Nanobody mutations against a DUF6876 domain-containing protein

A leucine, flanked by an isoleucine and a phenylalanine, marks a strongly hydrophobic loop on the target, a DUF6876 domain-containing protein. The site comprises this loop and a nearby helical surface with aromatic and charged side chains.

Target sequence: MTLSKSDLSQFYGTTAYHPWSILFRNMFLTDGAKHVAEEGNAYWLMDAIASHQPDCLKHQMLREIQFWKLERKGNGAVLTCKKDSGHKPTVRQEIEFTDFPLDEIALYVAPIDDRRYVIMLPTEN

Starting nanobody sequence: QVQLQESGGGLVQAGGSLRLSCAASGTSIIFYDVGWYRQAPGKERELVAGISHTGVIIYADSVKSRFTISRDNAKNTVYLQMNSLKPEDTAVYYCAAQDPRDPYIEYWGQGTQVTVSS

Computed backbone of the complex, before any changes:
Amino acid sequence: MTLSKSDLSQFYGTTAYHPWSILFRNMFLTDGAKHVAEEGNAYWLMDAIASHQPDCLKHQMLREIQFWKLERKGNGAVLTCKKDSGHKPTVRQEIEFTDFPLDEIALYVAPIDDRRYVIMLPTEN
Amino acid sequence: QVQLQESGGGLVQAGGSLRLSCAASGTSIIFYDVGWYRQAPGKERELVAGISHTGVIIYADSVKSRFTISRDNAKNTVYLQMNSLKPEDTAVYYCAAQDPRDPYIEYWGQGTQVTVSS
């Protein structure tokens, strides 16, 4: 499986909201996010983002949009969620080991409706 | 073929405990996301507890601190320890499993009845 930055630039919208997990039924992926999960062998990243949602959704700003970033650090990575670009992360998770193929990736989480949320690439806004 | 068999349900008084087991065959459950769902009469099926293939554990708010999910890889079994049971915990409990590499397929057990009397 091979994920590249050029693949990500091709996603501007989505054809559907894709479920992926029996553990996170209120969470969906756009076409671009699904591509990352499949080609980057990164369903674990989508699971990690979803697992933080009970805590994230306690914050009003994070119910409107969430700014997620995964950044490689040595053999591992740091996963963060911010309310906006000017704030300290609301979530910071250190990941000891990963083979994620890119040095970094940004993902947004946004509501579909009152109860459902979608993980997307920034270009799919 | 992946098959899931629940066991451990029954009748128990409020405040009591039960341990549910979900024994898997046809695959090693260590590579699967596994969840316990429940459905009370007239209600929608709801996730109670889950354990991901990477070890992430989640609980519904209504059972947090009272229920514990665990996995025994040697027995290929996932457990749900249910303590401090309440009448509102009465439901059919289902085990579900999913290979994260093939999210289109969900495997479900037949369910086990848990009844909590007051």

All structures and binding outcomes here are computed, and none has been checked by experiment. Numbering is sequential along each chain and follows no antibody scheme. Each mutant is built on the template, meaning the best design so far, and compared with it.

At the start, binder residues D33, L47 and I58 surround the target's loop leucine, L23. Binder Y37 and Q98 hydrogen-bond to the loop's backbone, and binder P103 rests on target W20. Target R25 forms a hydrogen bond with binder Y37 and a salt bridge with binder E106.

1. The binder with G35→D is predicted to underperform the template by a wide margin. In CDR1, G35 just grazes target I22 and L23, and with aspartate there the complex cannot be modelled with confidence. A carboxylate beside two hydrocarbon side chains probably crowds them and sheds water without gaining a polar partner.

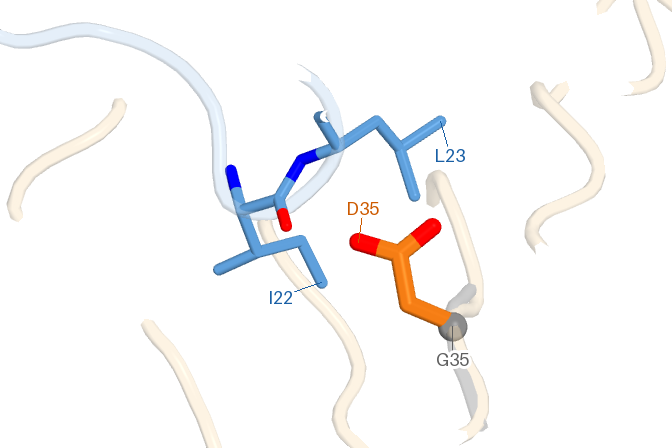
G35→D overlaid on the template's pose, with the old residue in gray, the new side chain in orange, and target I22 and L23 in blue. Each close-up shows one of several predicted models, with close polar atoms joined by dashes; the text goes by what most predictions agree on, which may be fewer bonds.

2. Mutations G50→K/P103→V on the binder; predicted affinity falls far below the template's. Beforehand, G50 in CDR2 brushes target L23 and P103 in CDR3 lies against target W20. The mutant has no reliable placement. A long, charged lysine may fit poorly beside the leucine, but its effect cannot be separated from the loss of proline.

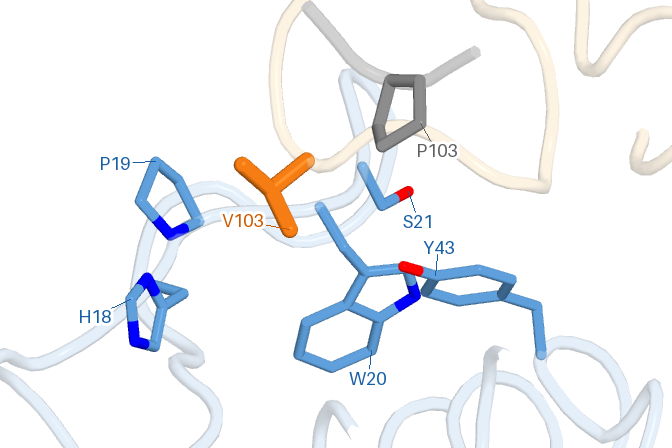
P103→V overlaid on the template's pose, with target H18, P19, W20, S21 and Y43.

3. G35→Y against the template: much worse predicted binding. The glycine's light contact with target I22 and L23 again gives way to an uncertain pose. Since an aromatic ring fails as the acid does, lack of room is a likelier explanation than charge alone.

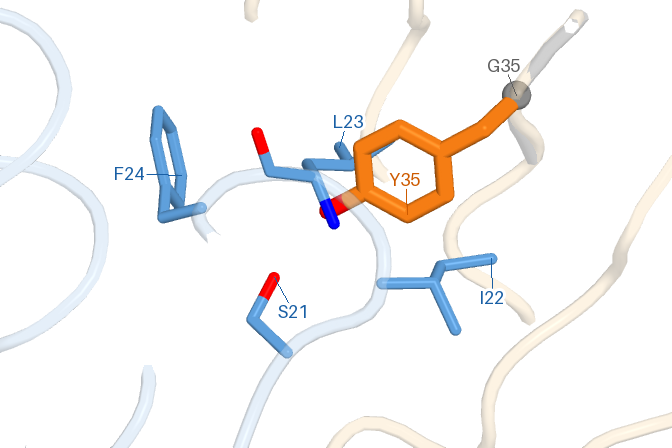
G35→Y superimposed on the template's pose, beside target S21, I22, L23 and F24.

4. The binder with S52→L/E106→G is expected to bind far more weakly than the template. S52 in CDR2 skims target L23, while E106 in CDR3 leans on target I22 and pairs with R25. No dependable pose emerges for the mutant. Added bulk at 52, the missing glutamate or both could be responsible.

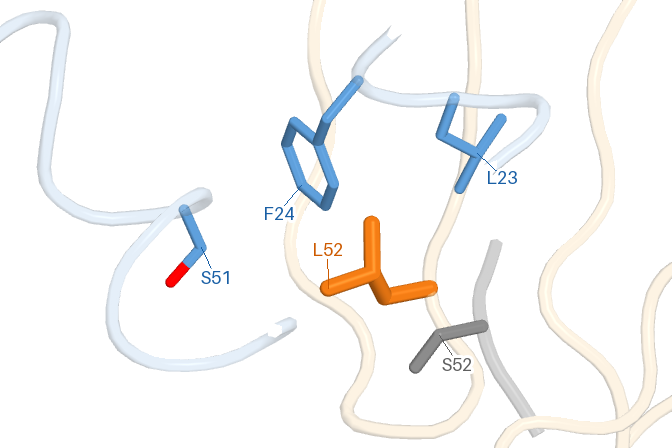
S52→L with target L23, F24 and S51.

5. Mutations D33→E/E106→R on the binder; computed affinity drops sharply relative to the template. D33 in CDR1 contacts target L23 and lies near the like-charged target D47. Glutamate lengthens that acid, while arginine at 106 puts a positive charge where target R25 had a negative partner. Either could increase repulsion, but the modelled complex is too uncertain to tell.

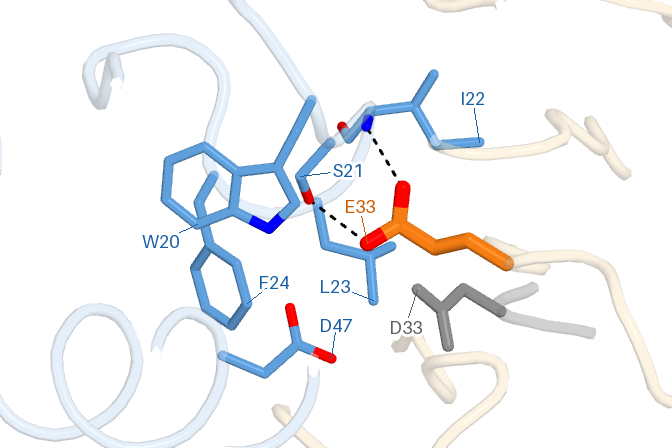
D33→E with the target loop from W20 to F24 and target D47.

6. E106→Y against the template: worse predicted binding. Tyrosine keeps the contact with target I22 but cannot form the salt bridge to target R25, and binder Y37 loses its hydrogen bond to that arginine too. The ring apparently supplies the glutamate's packing without making up for its charge.

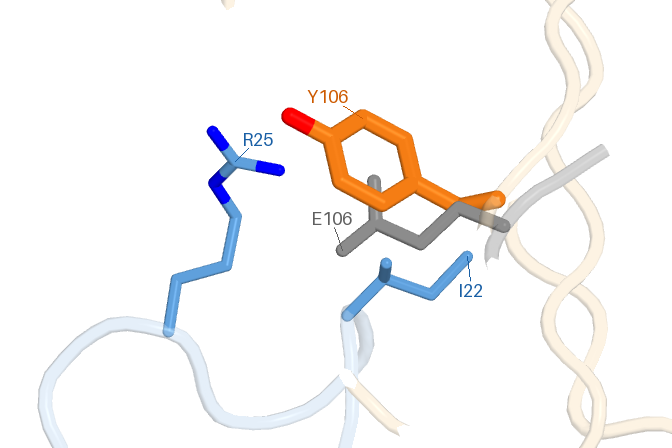
E106→Y with target I22 and R25.

7. The binder with G50→T/P100→L falls far short of the template in predicted binding. Both original residues make only glancing contact, G50 with target L23 and P100 in CDR3 with target Y43. The mutant cannot be placed confidently. Threonine may crowd the target loop, or removing proline may change the shape of CDR3.

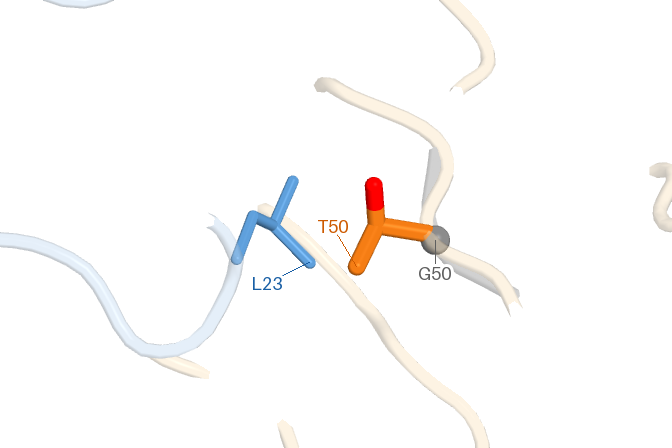
G50→T overlaid on the template's pose, next to target L23.

8. Mutation G50→R on the binder; expected affinity is greatly decreased relative to the template. This change alone, at the edge of target L23, is enough to leave no credible pose. Glycine may be providing space for the leucine that a large, charged side chain takes away.

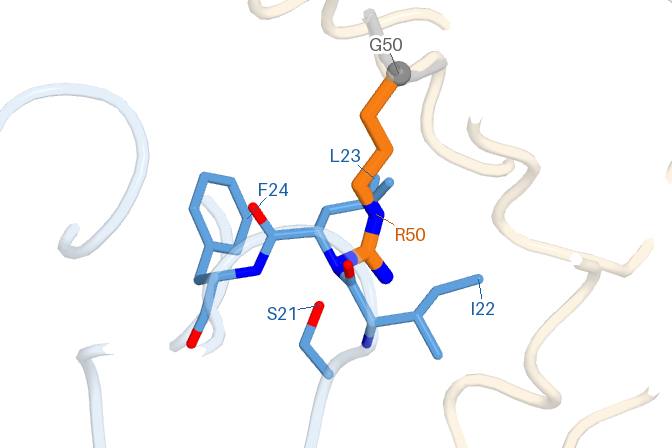
G50→R superimposed on the template's pose, with target S21, I22, L23 and F24.

9. G50→N against the template: far worse computed binding. Asparagine is neutral and much smaller than arginine, yet the close approach to target L23 is again replaced by an unreliable pose. This suggests a tight spot, poorly suited even to a medium-sized polar group. The starting nanobody is still the template.

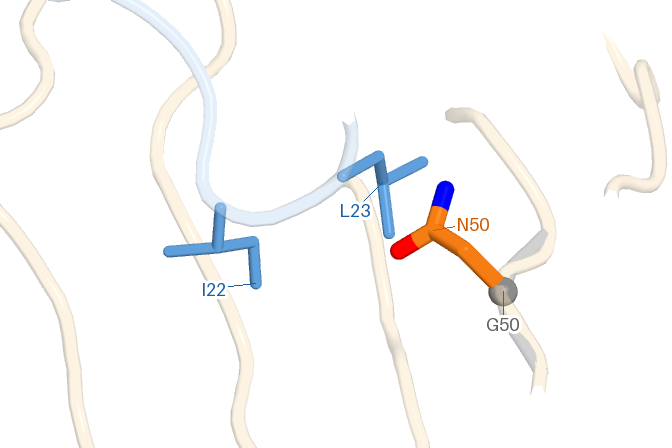
G50→N overlaid on the template's pose, beside target I22 and L23.

10. The binder with S52→A is predicted to outbind the template. Alanine touches target L23 as lightly as serine does, and dropping a hydroxyl may suit that hydrophobic neighbor. The contacts do not explain the gain, however: binder Y37 and E106 both lose their bonds to target R25, so those bonds appear dispensable here. S52→A is carried forward.

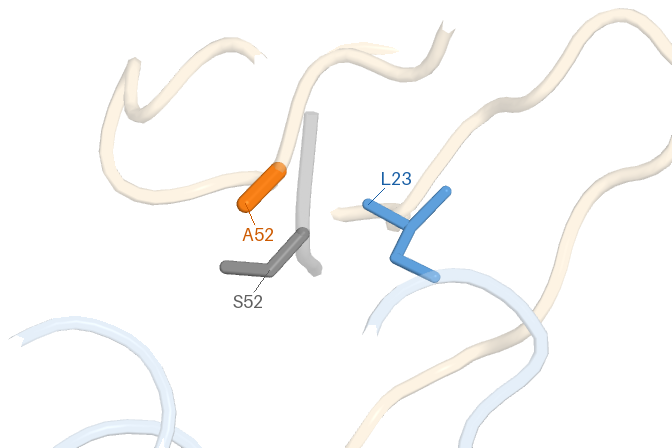
S52→A beside target L23.

11. Mutations D33→I/I58→V on the binder; modelled affinity is much lower than the template's. I33 still meets target L23 and removes the like-charge pairing with target D47, while V58 in CDR2 retains contact with target L23 and F24. Binder Y37 gains packing against target I22, and binder Y104 loses a hydrogen bond to target E38. These modest changes do not readily account for so large a drop, and neither mutation is isolated.

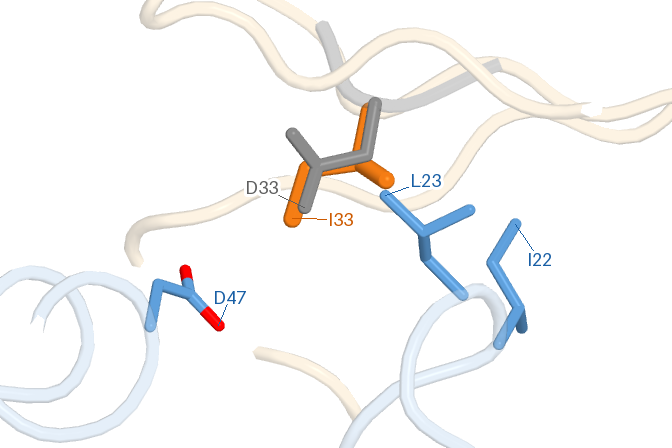
D33→I with target I22, L23 and D47.

12. Q98→S against the template: better predicted binding. In CDR3, glutamine hydrogen-bonds to the backbone of target W20 and I22 and presses on S21 and I22. Serine keeps only the bond and packing to I22, and the pose shifts. Binder D33 gains a hydrogen bond to target S21, binder Y37 regains its bond to target R25, and binder T54 meets target Y43. Binder V56, P103 and Y104 lose contacts with target S51, Y43 and E38, respectively. The shorter side chain may let the nanobody settle more favorably, and S98 joins the template.

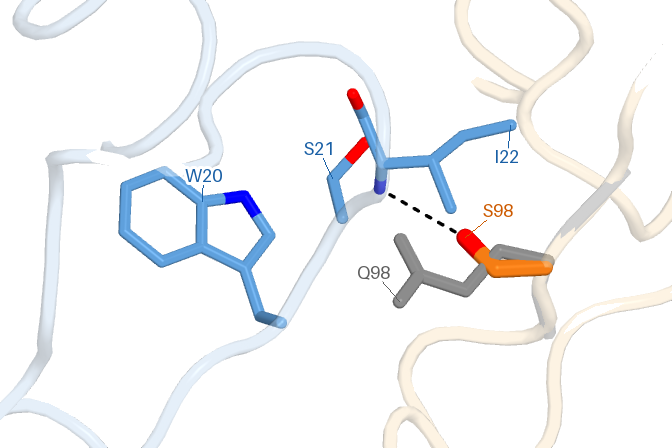
Q98→S with target W20, S21 and I22, the previous binder overlaid on the new pose.

13. The binder with H53→S/D99→T outbinds the template in the prediction. Position 53 in CDR2 gives up a faint contact with target Y43, while position 99 in CDR3, previously without a steady partner, now grazes target W20. Elsewhere, binder A96 gains packing on target I22, and binder Y104 on target W20 and S21. Binder P103 leaves target P19 and W20, and the bond from binder Y37 to target R25 disappears. The benefit may be indirect, through a rearranged CDR3. Both mutations are kept, with their separate effects unknown.

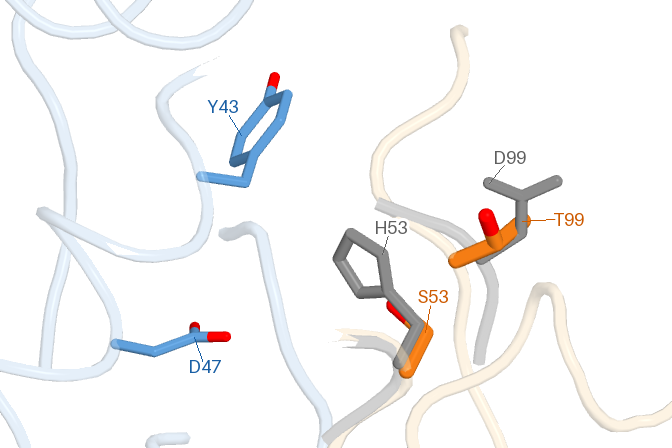
H53→S/D99→T with target Y43 and D47.

14. Mutations A52→Y/P100→M on the binder; predicted affinity decreases relative to the template. Tyrosine presses against target L23 and D47, which alanine only skims, while methionine loses the proline's packing on target Y43. Binder I58 and W108 gain contacts with target L23 and R25, respectively, but binder T54 loses its packing on target W44 and its hydrogen bond to D47. The larger ring may win contact at its neighbor's expense, though the change at 100 could also explain the decline.

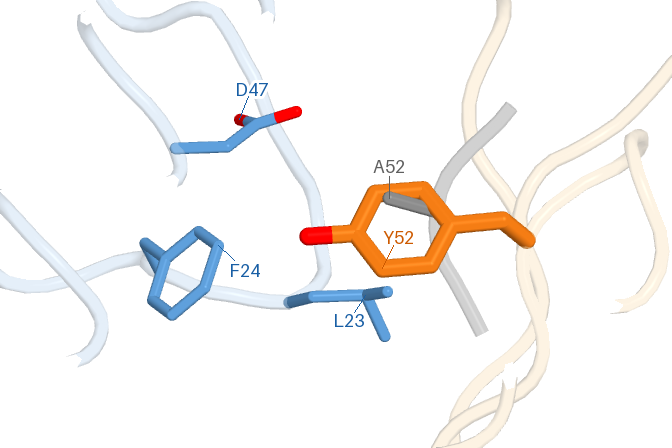
A52→Y with target L23, F24 and D47.

15. P100→K/Y104→W against the template: better computed binding. Lysine keeps the proline's contact with target Y43, reaches W20 and forms a salt bridge with D47, plausibly matching its hydrocarbon stem to the rings and its charged tip to the acid. Also in CDR3, tryptophan covers target P19, W20 and S21 as tyrosine does, but trades a backbone hydrogen bond at I22 for packing. Binder Y37 bonds to target R25 again, and framework D61 pairs with target K58 while approaching the like-charged D55. Target I22 loses its contact with binder A96 and its hydrogen bond with binder S98. Both mutations enter the template, and the credit belongs to the pair.

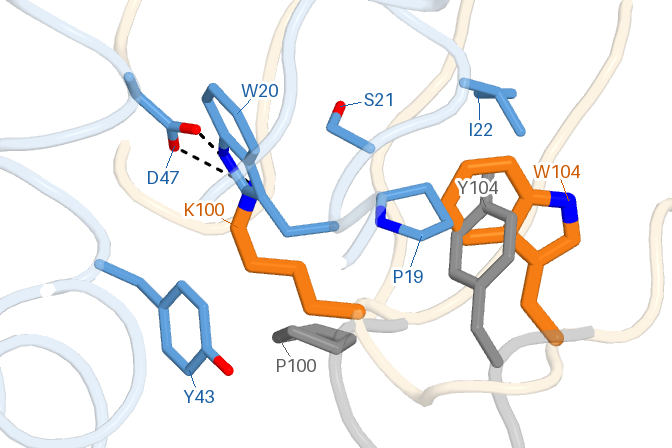
P100→K/Y104→W with target P19, W20, S21, I22, Y43 and D47.

16. The binder with V56→T/S98→N roughly matches the template in predicted affinity. In CDR2, threonine lies against target D47 just as the similarly shaped valine does. Asparagine keeps the packing on target I22, adding a bond to its backbone and contact with S21. Binder P103 returns to target P19 and W20, but binder W104 leaves W20 and binder D61 leaves target K58 and D55. Gains and losses seem to cancel, and the template is unchanged.

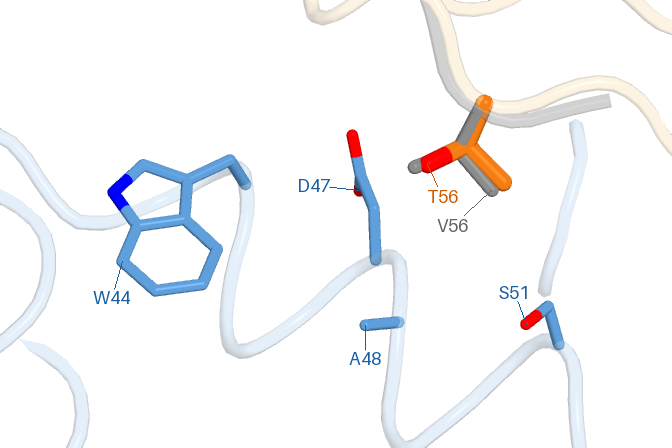
V56→T with target W44, D47, A48 and S51.

17. Mutation T54→W on the binder; expected affinity falls steeply relative to the template. T54 in CDR2 fits against target Y43, W44 and D47 and hydrogen-bonds to D47. Tryptophan preserves all of this except the Y43 contact, while binder D61 moves away from target K58 and D55. The bulky ring may disturb how the binder sits on the helical surface, although the contacts only partly explain the size of the loss.

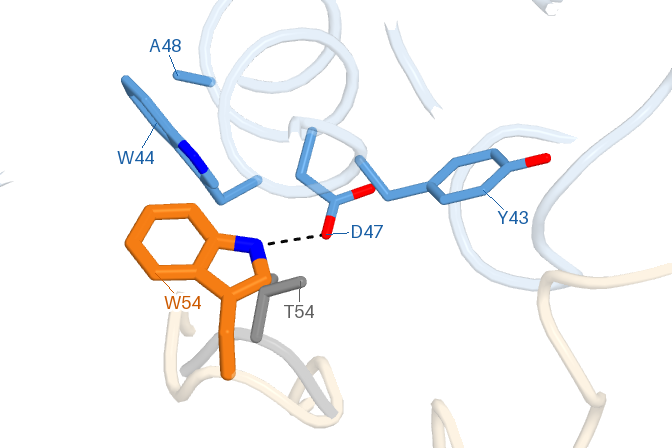
T54→W with target Y43, W44, D47 and A48.

18. G50→S/W104→G against the template: worse predicted binding. Serine makes fuller contact with target L23 than glycine does, so a small side chain at 50 can be accommodated in this background. G104 loses all of the tryptophan's packing from target P19 to I22. Binder P103 picks up target P19 and W20, and binder Y37 loses its bond to target R25. Removing the ring is the likelier cause, but it is not tested alone.

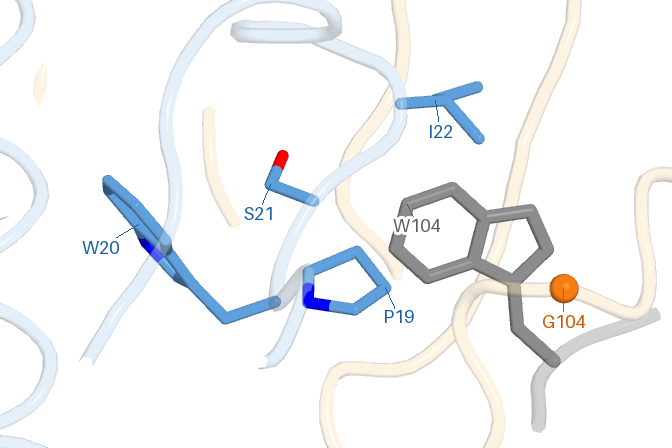
W104→G with target P19, W20, S21 and I22.

The best design overall is mutant 15, which carries S52→A/H53→S/Q98→S/D99→T/P100→K/Y104→W. Its interface is modelled with confidence, and its predicted binding is far better than that of the starting nanobody.

Final sequence: QVQLQESGGGLVQAGGSLRLSCAASGTSIIFYDVGWYRQAPGKERELVAGIASTGVIIYADSVKSRFTISRDNAKNTVYLQMNSLKPEDTAVYYCAASTKRDPWIEYWGQGTQVTVSS

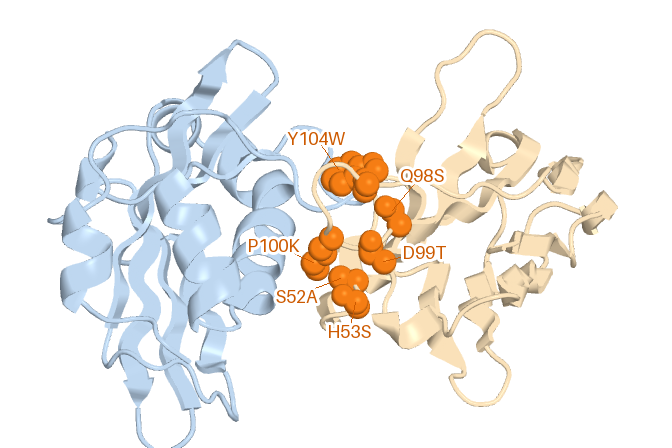
The whole final complex, with the target in pale blue, the binder in pale orange and the side chains that differ from the start as orange spheres.

The predictions favor a binder that covers the target's hydrophobic loop while leaving it room. Binder L47 and I58 supply nonpolar packing around target L23, and a broad aromatic side chain at binder 104 spans target P19 to I22. Binder D33 and Y37 add hydrogen bonds to the loop. Close to it, small binder residues fare best: glycine at 35 and 50, alanine at 52 and serine at 98, where asparagine is also tolerated as part of a pair.

Around that core, the predictions favor compact polar residues and complementary charges. Binder T54 fits against target Y43, W44 and D47, and binder K100, introduced together with W104, pairs with that same aspartate. Acids at binder 106 and 61 face target R25 and K58, although the bonds to R25 come and go among improving designs. The changes to avoid are large or charged side chains at binder 35 and 50, even asparagine at 50, a bulky ring at 54 and, on less direct evidence, removal of the acid at 106 or the aromatic ring at 104.